# Designing an antibody against a Levilactobacillus HTH protein

The surface this antibody Fv covers is mostly helical, a mix of aromatic, aliphatic and charged side chains on an HTH cro/C1-type domain-containing protein from Levilactobacillus. Every structure and binding effect here is computed, not measured.

Target: MANISFDDFLNDRLNDPQERKLFEEANVKFEVGYQLYQARQKANLSRQQLAQKVGLSANDIGQIERGEEVPLKTLQQVANGLDLKLTWNLESIIS

Starting antibody: VH: QVQLVQSGAEVKKPGASVKVSCKASGYTFTNGLMHWVRQAPGQGLEYMGWIDPEDGDTNYAQKFQGRVTMTRDTSISTVYMEVRRLRSDDTAVYYCATGRYLPYVWGQGTLVTVSS VL: DIVMTQSPSSLSASVGDRVTITCRASQNVGNLLHWYQHEPGKAPKLLIYAASNLAGGVTSRFSGSGSGTDFTLTISTLQPEDFATYYCLQYSPSISTFGGGTKVDIK

Predicted starting complex, target first:
């Protein structure tokens, strides 16, 4: 039996690509937290290690990854520490 | 396949404590929250709180602050939930559930009976 | 804490009926409202997440709608296997609350 990643676990419950896209669009803060979680895992960093690198606490990293409200500046700090560029767009929801 | 297996039923007296275990398999234990939810006989589901296995951080619903403690042992992929100073109205089936942000996969439940 | 008020608390309906269950939050929860089905003797099952998204493996007879404070779960054509209690859950990392539940009895 192979271990499934947390992402694969969620995908089994949201295995229709359209449903997953709609879920992520409806839950922007969870999607950003998820992407930062993935990037941290790919970098082989613990929450503590990333926190030290970016001048935050491990609790701050946990809050971000869980989708809790944090200042945009804090998200930018974490993204920069993972060598990511944080960008965003505002799109009309009327179509 | 993701699976959560909980410890067996318990019978306790008022004033005692109970510690229910929840062993995870089939996924990387530290990648998801572990939620705890209970249901008293004839009552609805009641959210108790979560533990993040990555760092051991917890959040408890207000009703359970000060009486509930959640811990984890990452070496055996297990979460523990302890309720202290038990009362008869703590009689319930206790569930663990895991998911990235919300409860998805549930354990089988553990009946805790508190009786004099 | 956020109070979630479900109505009705119970209902009886026939196979084939359309069933509507509502959930009202005491404050704005955006779309962070989810629906669970709970059969006696089984663990709860996620049906709808983020107000309107059908969970994997869940029949399309179920649908959800709403945002903010008022939410609805609909069963389009009630089947015998839909006998259960349905719960809404408002979830955030800091505050999570189930509604009181709606028991659906099949006539």
């Amino acid at each position: 039996m192979a271990n499934i990643s947390f992402d694969d676990f969620l995908n089994d419950r949201l295995n229709d690509p359209q449903e997953r896209k709609l879920f992520e669009e409806a839950n922007v803060k969870f999607e950003v937290g998820y992407q930062l979680y993935q990037a941290r895992q790919k970098a082989n960093l613990s929450r503590q290690q990333l926190a030290q690198k970016v001048g935050l606490s491990a609790n701050d990293i946990g809050q971000i990854e869980r989708g809790e409200e944090v200042p945009l500046k804090t998200l930018q700090q974490v993204a920069n520490g993972l060598d990511l560029k944080l960008t965003w767009n505002l799109e009309s929801i009327i179509s | 396949q993701v699976q959560l297996v909980q410890s067996g039923a318990e019978v306790k007296k008022p004033g005692a404590s109970v510690k229910v275990s929840c062993k995870a398999s089939g996924y990387t234990f530290t990648n998801g929250l572990m939620h705890w939810v209970r249901q008293a006989p004839g009552q609805g589901l009641e959210y108790m709180g979560w533990i993040d296995p990555e760092d051991g951080d917890t959040n408890y619903a207000q009703k359970f602050q000060g009486r509930v403690t959640m811990t984890r042992d990452t070496s055996i992929s297990t979460v523990y939930m302890e309720v202290r100073r038990l009362r008869s109205d703590d009689t319930a089936v206790y569930y663990c559930a895991t998911g990235r942000y919300l409860p998805y996969v549930w354990g089988q439940g553990t009946l805790v009976t508190v009786s004099s | 804490d956020i109070v979630m008020t479900q109505s009705p608390s119970s209902l009886s309906a026939s196979v084939g009926d359309r069933v509507t269950i509502t959930c009202r939050a005491s404050q704005n929860v955006g779309n962070l409202l989810h629906w669970y089905q709970h059969e006696p003797g089984k663990a709860p099952k996620l049906l709808i997440y983020a107000a309107s998204n059908l969970a994997g493996g869940v029949t399309s007879r179920f649908s959800g709608s709403g945002s903010g404070t008022d939410f609805t779960l609909t069963i389009s054509t009630l089947q015998p296997e839909d006998f259960a209690t349905y719960y809404c859950l408002q979830y955030s990392p800091s505050i999570s609350t189930f509604g009181g539940g709606t028991k659906v009895d099949i006539k």

Numbering is sequential along each chain. Antibody residues are marked HC (heavy chain) or LC (light chain), and unmarked residues are the target's. Each variant is made from, and compared with, the best design so far.

## The loops around the aromatic patch

HC Asn31 touches Phe6 and hydrogen-bonds to Tyr37, HC Gly32 grazes Phe6, HC Glu54 salt-bridges Arg40, and LC Pro93 meets Arg66 and Glu68. How do HC Asn31→Tyr, Gly32→Leu and Glu54→Asn with LC Pro93→Ala change binding? They erode predicted binding, leaving no reliable pose. Crowding near Phe6 or the lost charge could be responsible.

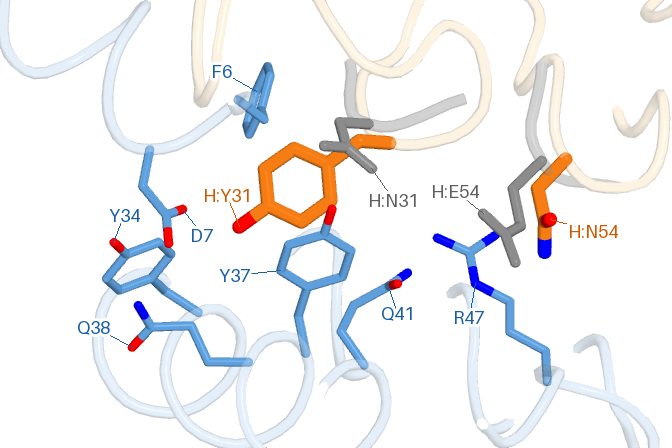
HC Asn31→Tyr and Glu54→Asn, overlaid on the earlier pose near Phe6, Tyr37 and Arg47, with old side chains gray, new ones orange and target residues blue. Here and below, any dashes link polar atoms that lie close in one sampled model; a bond that most other predictions lack is treated as absent in the text.

HC Leu33 rests on Arg66, HC Tyr101 on Phe30 and Arg66, and LC Tyr49 on Leu14 and Phe23. Do HC Leu33→Val and Tyr101→His with LC Tyr49→Lys improve on the best design so far? No, the variant is predicted to be on par and is not kept. The valine holds Arg66 and the histidine Phe30, while the lysine makes little contact. LC Tyr91 now reaches Phe30, perhaps compensating.

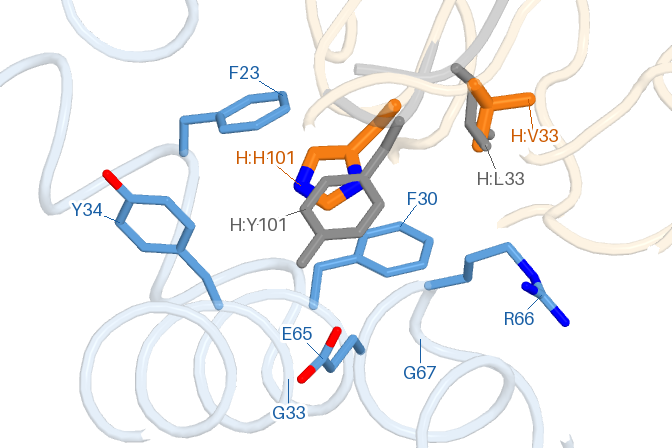
HC Tyr101→His and Leu33→Val near Phe23, Phe30 and Arg66.

HC Gly26 skims Ile4, while HC Tyr104 lies against Phe9, Leu10 and Arg13. Does a variant with HC Gly26→Tyr and Tyr104→Leu retain, exceed or fall short of the current binding? It exceeds it in the prediction and is carried forward. Both new side chains only brush the target, so their contacts don't explain the gain, though HC Glu54 adds a salt bridge to Arg47.

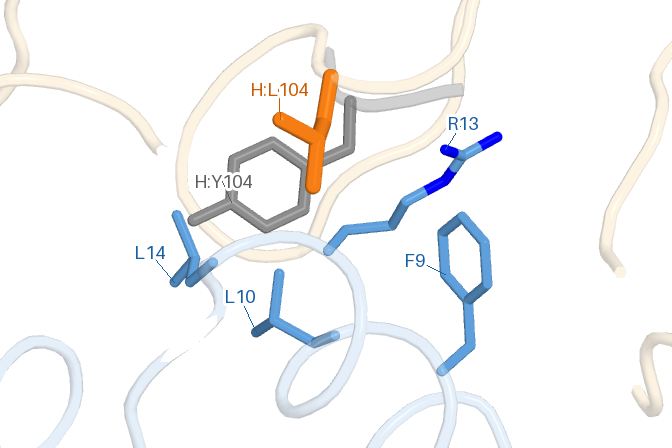
HC Tyr104→Leu beside Phe9, Leu10 and Arg13.

HC Asn31 now leans on Tyr37, HC Gly32 still grazes Phe6, and LC Asn31 hydrogen-bonds to Asn27. Do HC Asn31→Asp and Gly32→Phe with LC Asn31→Ser gain affinity? No, predicted affinity falls sharply, and no dependable pose emerges. Both variants that enlarge HC Gly32 end this way, suggesting little room there.

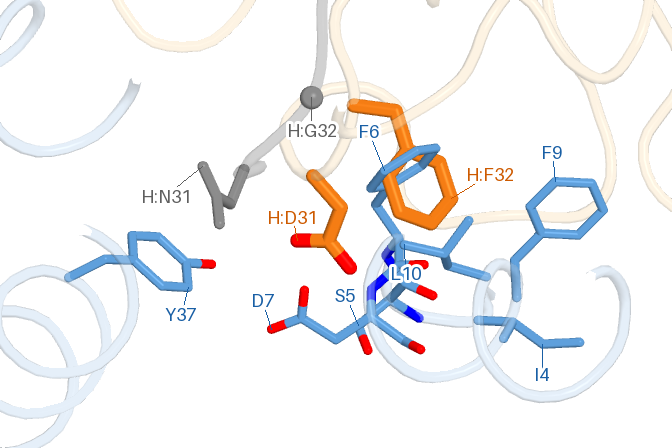
HC Asn31→Asp and Gly32→Phe, overlaid on the earlier pose near Phe6 and Tyr37.

Alongside HC Asn31 on Tyr37, HC Arg100 contacts Phe6, Tyr34 and the Glu65 backbone, and HC Val105 covers Phe9. Imagine HC Asn31→Tyr, Arg100→Phe and Val105→Trp together: how would affinity compare? It is predicted to be lower. The antibody shifts, with the tyrosine on Tyr34 and Tyr37, the phenylalanine over by Leu14 and Phe23, and the tryptophan off Phe9. The added rings seem to disturb the existing fit.

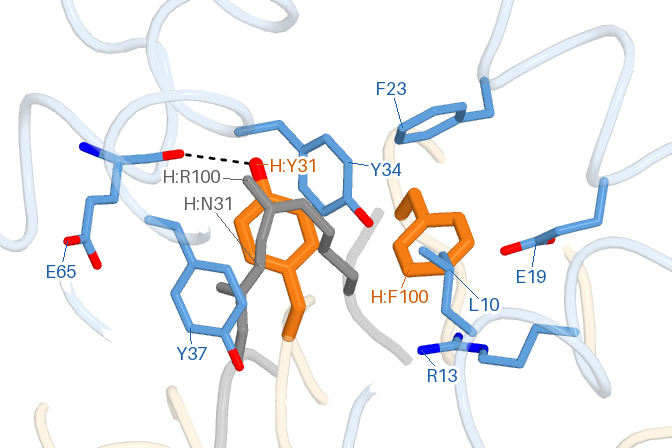
HC Arg100→Phe and Asn31→Tyr among Phe23, Tyr34 and Tyr37.

HC Tyr26 brushes Asn3 and Ile4, HC Asn31 touches Tyr37, and HC Leu102 and Pro103 have no steady contact. Should HC Tyr26→Gly, Asn31→Val, Leu102→Ile and Pro103→Leu keep, gain or lose binding? A large gain is predicted, and all four are carried forward. The restored glycine forms a backbone hydrogen bond with Ile4, the valine packs between Phe6 and Tyr37, and the isoleucine reaches Leu14. HC Leu103 stays clear, while HC Thr30 now bonds to Tyr37. A compact nonpolar side chain plausibly suits those two rings, but no single mutation can take the credit.

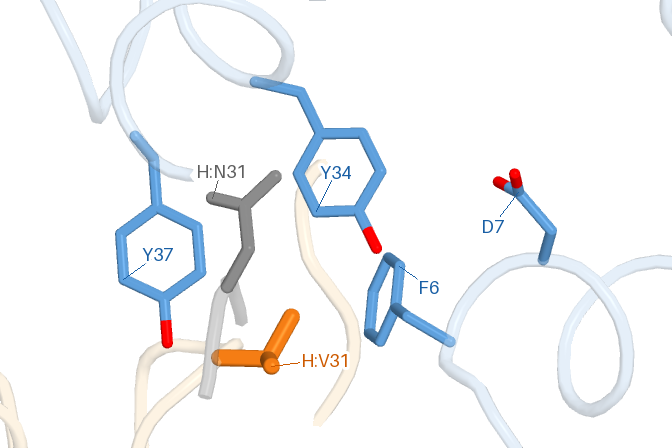
HC Asn31→Val with Phe6, Tyr34 and Tyr37.

## The arginine cluster and the heavy-chain loops

HC Leu33 contacts Arg66, and HC Glu54 engages Arg40, Gln41 and Arg47. What do HC Leu33→Phe and Glu54→Tyr do to binding? They erode it severely in the prediction, with no convincing pose. Replacing an acid and adding bulk probably suits this positively charged patch poorly.

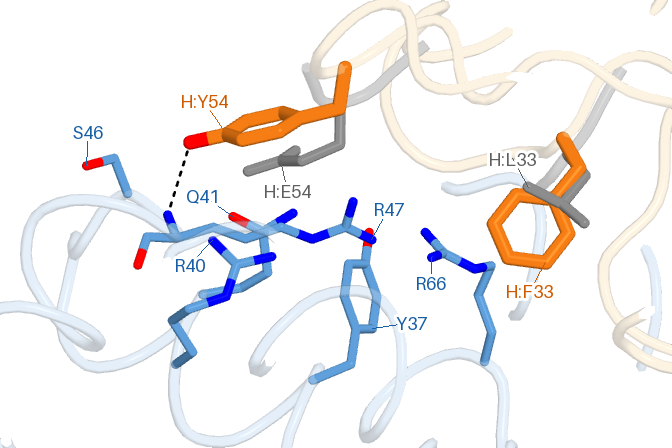
HC Glu54→Tyr and Leu33→Phe near Arg40, Arg47 and Arg66.

HC Arg100 lies on Phe6 and Tyr34, HC Tyr101 and LC Leu32 share Phe23 and Phe30, and LC Leu54 skims Asn15 and Glu19. Are HC Arg100→Thr and Tyr101→His with LC Leu32→Val and Leu54→Phe an improvement? No, they are a big predicted step backward, without a reliable pose. The histidine was tolerated in an earlier combination, so suspicion falls more on the others, particularly the lost arginine.

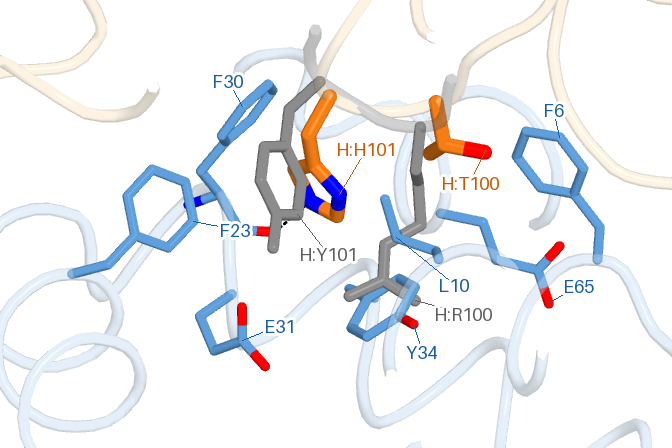
HC Tyr101→His and Arg100→Thr near Phe6, Phe30 and Tyr34.

HC Glu54 salt-bridges Arg40, HC Asp57 salt-bridges Arg66, and LC Val29 has no steady contact. With HC Glu54→Asp, HC Asp57→Ala and LC Val29→Ile, does binding hold, rise or fall? It is predicted to rise, and this becomes the best design so far. The aspartate pairs with both Arg40 and Arg47 and keeps the bond to Gln41, despite nearby Glu65. The alanine gives up its bridge and the isoleucine stays clear, so the shorter acid's fit is a plausible, though unisolated, cause.

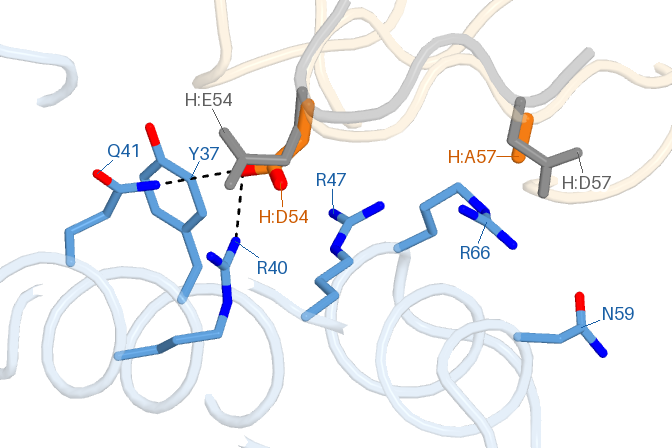
HC Glu54→Asp and Asp57→Ala with Arg40, Arg47 and Arg66.

HC Asp54 now bridges two arginines, and LC Ala55 just reaches Arg13. Do HC Asp54→Gln and LC Ala55→Glu raise affinity? No, they greatly reduce predicted affinity. The pose shifts, and the glutamine hydrogen-bonds to Arg40 but cannot form salt bridges. The glutamate's new bridge to Arg13 apparently does not make up for that.

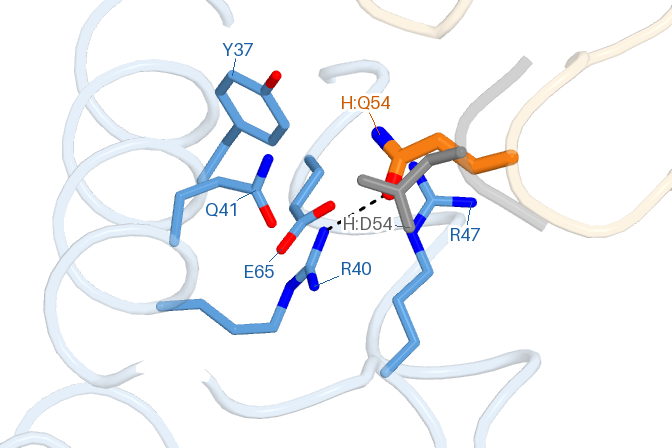
HC Asp54→Gln beside Arg40, Gln41 and Arg47.

HC Asp54 holds Arg40 and Arg47, while HC Arg100, Tyr101 and Val105 together cover Phe6, Phe9, Phe23, Phe30 and Tyr34. How would a version with HC Asp54→Lys, Arg100→Phe, Tyr101→Ser and Val105→Ile compare? Its predicted affinity is far lower, and no trustworthy pose is found. Lysine would likely repel the arginines, and serine offers the aromatic rings little to pack against.

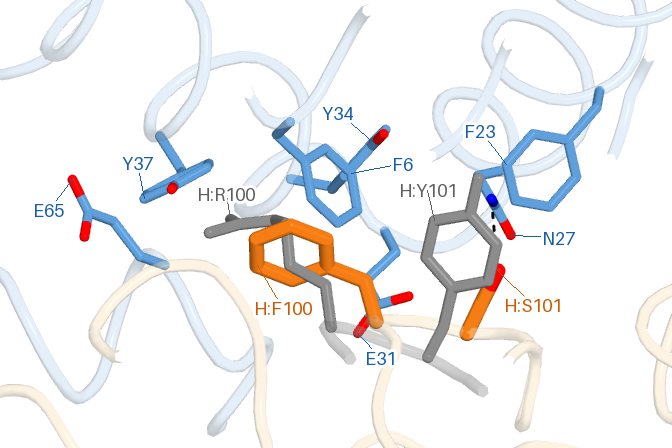
HC Arg100→Phe and Tyr101→Ser near Phe6, Phe23 and Tyr34.

The HC Tyr27 backbone bonds to Asn3, HC Asp52 salt-bridges Arg47 and Arg66, and LC Leu54 grazes Glu19. What should we expect from HC Tyr27→Asp and Asp52→Ser with LC Leu54→Pro? They are predicted to lose much binding. The aspartate and proline have no steady contact, and the serine only brushes Arg47. Losing both salt bridges probably matters, as may the lost hydrogen bonds to Tyr37 and Gln41.

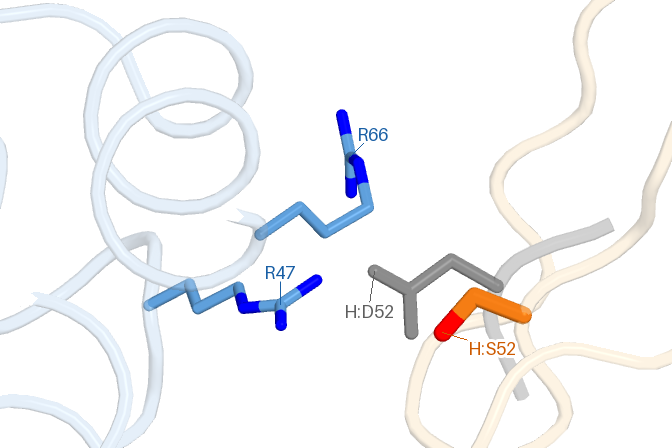
HC Asp52→Ser with Arg47 and Arg66.

HC Asp55 pairs with Arg47, and HC Val105 sits on Phe9. How do HC Asp55→Glu and Val105→Glu affect binding? They weaken it in the prediction. The glutamates add salt bridges to Arg66 and Arg13, respectively, but hydrogen bonds from HC Val31 to Tyr37 and HC Asp54 to Gln41 disappear. A charge against nonpolar Phe9 may also be costly.

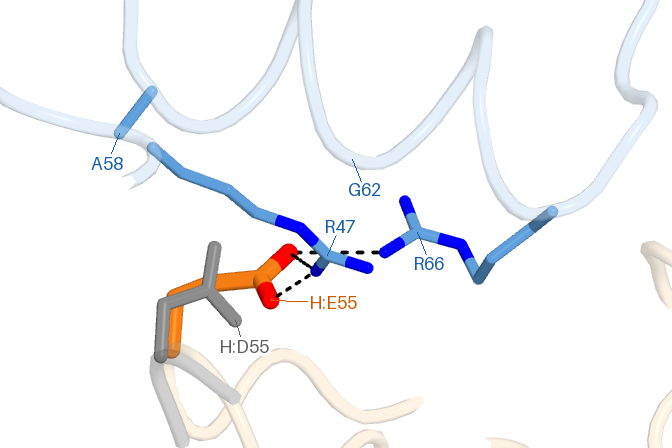
HC Asp55→Glu near Arg47 and Arg66.

## CDR-H3, CDR-H1 and the light-chain edge

HC Ile102 now only skims Leu14, and HC Leu104 contacts Phe9 and Arg13. Are HC Ile102→Val and Leu104→Gly an improvement? No, the variant is predicted to be on par and is set aside. The pose shifts, the valine loses touch and the glycine merely grazes Arg13, suggesting that neither original side chain is essential.

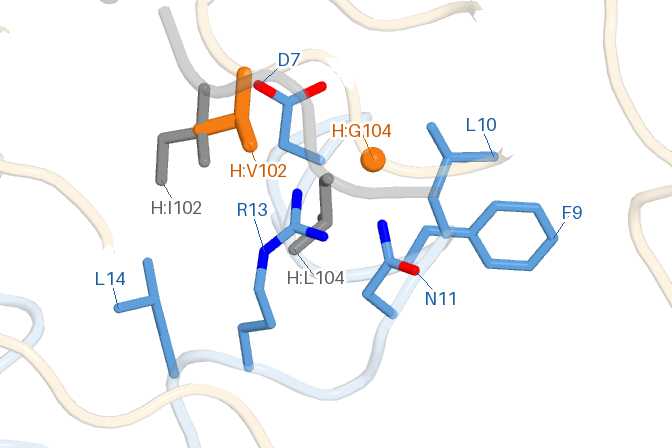
HC Leu104→Gly and Ile102→Val near Phe9, Arg13 and Leu14.

HC Tyr27 bonds to Asn3 through its backbone, and HC Arg100 spans Phe6, Tyr34 and Glu65. Do HC Tyr27→Asp and Arg100→Ser retain, exceed or fall short of the best design so far? They fall far short in predicted binding. The aspartate has no steady partner, and the serine only brushes Tyr34. Arginine's long chain and hydrogen-bonding tip seem hard to replace, although the tyrosine's loss may matter too.

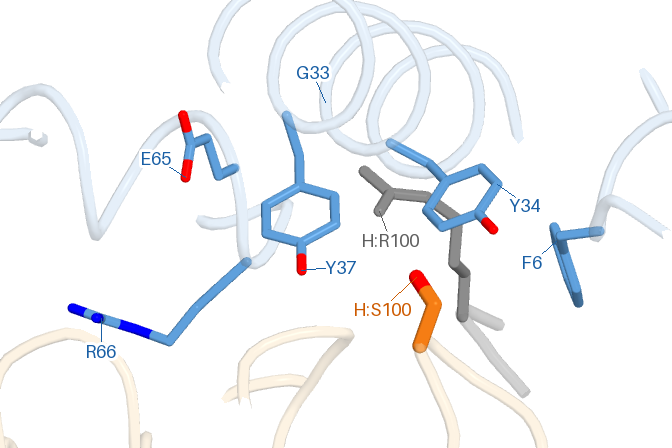
HC Arg100→Ser with Phe6, Tyr34 and Glu65.

HC Tyr27 reaches Asn3 and HC Asp54 its two arginines, while LC Leu32 touches Asn27 and Phe30, and LC Tyr49 touches Leu14 and Phe23. Do HC Tyr27→Phe and Asp54→Tyr with LC Leu32→Phe and Tyr49→Trp gain affinity? No, predicted affinity drops steeply. HC Phe27 finds Phe6 and the light-chain rings spread their contacts, but the HC Asp54 salt bridges and the hydrogen bonds to Tyr37 are gone. Extra packing appears a poor substitute.

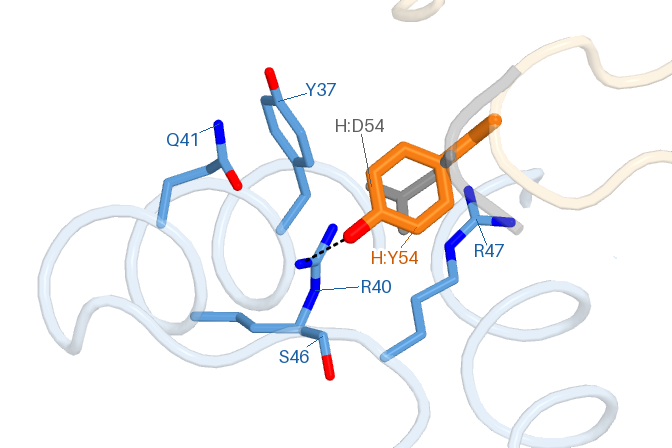
HC Asp54→Tyr beside Tyr37, Arg40 and Arg47.

HC Tyr101 contacts Phe6, Phe23 and Phe30, LC Ala50 meets Phe23, and LC Ala55 grazes Arg13. Suppose we make HC Tyr101→Phe with LC Ala50→Ile and Ala55→Ser: how does affinity compare? It is predicted to be roughly unchanged, and the variant is not adopted. The pose shifts, but the phenylalanine keeps Phe23 and Phe30, and the light-chain pair keep their partners. The tyrosine's hydroxyl seems dispensable.

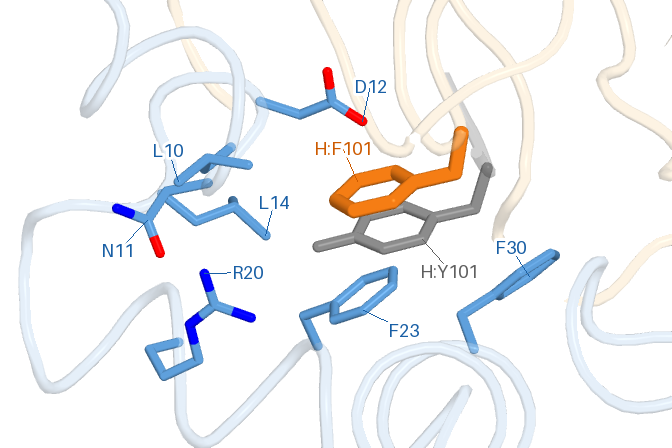
HC Tyr101→Phe among Leu14, Phe23 and Phe30.

HC Tyr27 bonds to Asn3, LC Ala50 touches Phe23, and LC Tyr91 rests on Phe30. Are HC Tyr27→Ser with LC Ala50→Trp and Tyr91→Ile likely to keep, gain or lose binding? A heavy loss is predicted. The tryptophan extends to Ala26 and Asn27, but the serine and isoleucine lose contact, and HC Thr30 and Val31 release Tyr37. The bulky ring may push the antibody out of position.

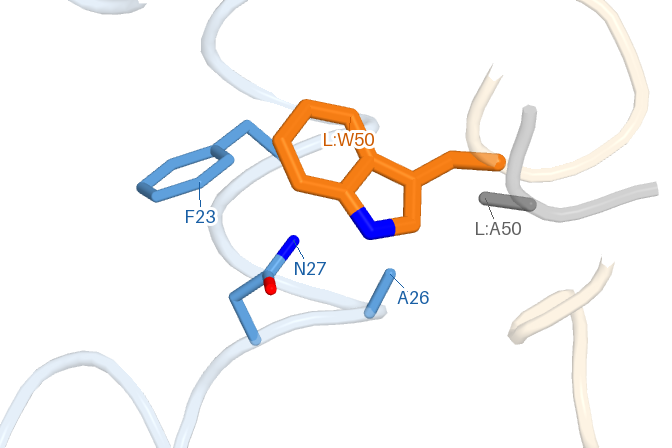
LC Ala50→Trp against Phe23, Ala26 and Asn27.

## What this target wants

The best design overall carries HC Asn31→Val, Glu54→Asp, Asp57→Ala, Leu102→Ile, Pro103→Leu and Tyr104→Leu, plus LC Val29→Ile. It is predicted to bind far better than the start, with a confidently modelled interface.

Final antibody: VH: QVQLVQSGAEVKKPGASVKVSCKASGYTFTVGLMHWVRQAPGQGLEYMGWIDPDDGATNYAQKFQGRVTMTRDTSISTVYMEVRRLRSDDTAVYYCATGRYILLVWGQGTLVTVSS VL: DIVMTQSPSSLSASVGDRVTITCRASQNIGNLLHWYQHEPGKAPKLLIYAASNLAGGVTSRFSGSGSGTDFTLTISTLQPEDFATYYCLQYSPSISTFGGGTKVDIK

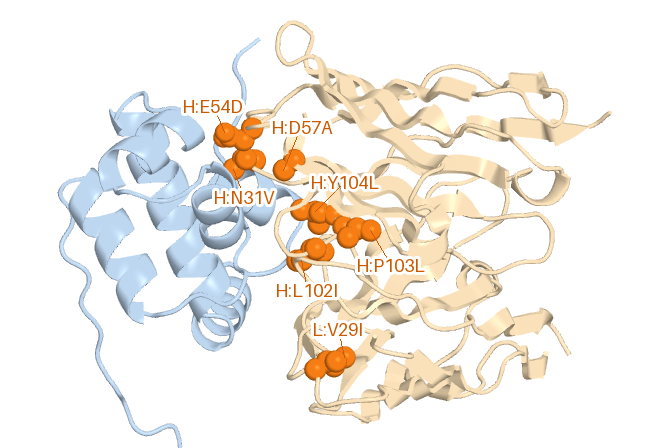
The final complex, with the target pale blue, the antibody pale orange and side chains that differ from the start as orange spheres.

Because mutations always came in groups, lessons about single positions are inferences. The predictions favor short acids at HC 52, 54 and 55, facing Arg40, Arg47 and Arg66, while the acid at HC 57 appears expendable. Against the aromatic patch they favor valine at HC 31, arginine at HC 100, a ring at HC 101 and a small nonpolar side chain at HC 105. LC Leu32, Tyr49, Ala50 and Tyr91 complete the packing around Phe23 and Phe30.

The predictions disfavor enlarging HC Gly32, removing the negative charge at HC 54, and replacing HC Tyr27 or Arg100. They also argue against adding rings or salt bridges at the expense of the hydrogen bonds to Tyr37 and Gln41.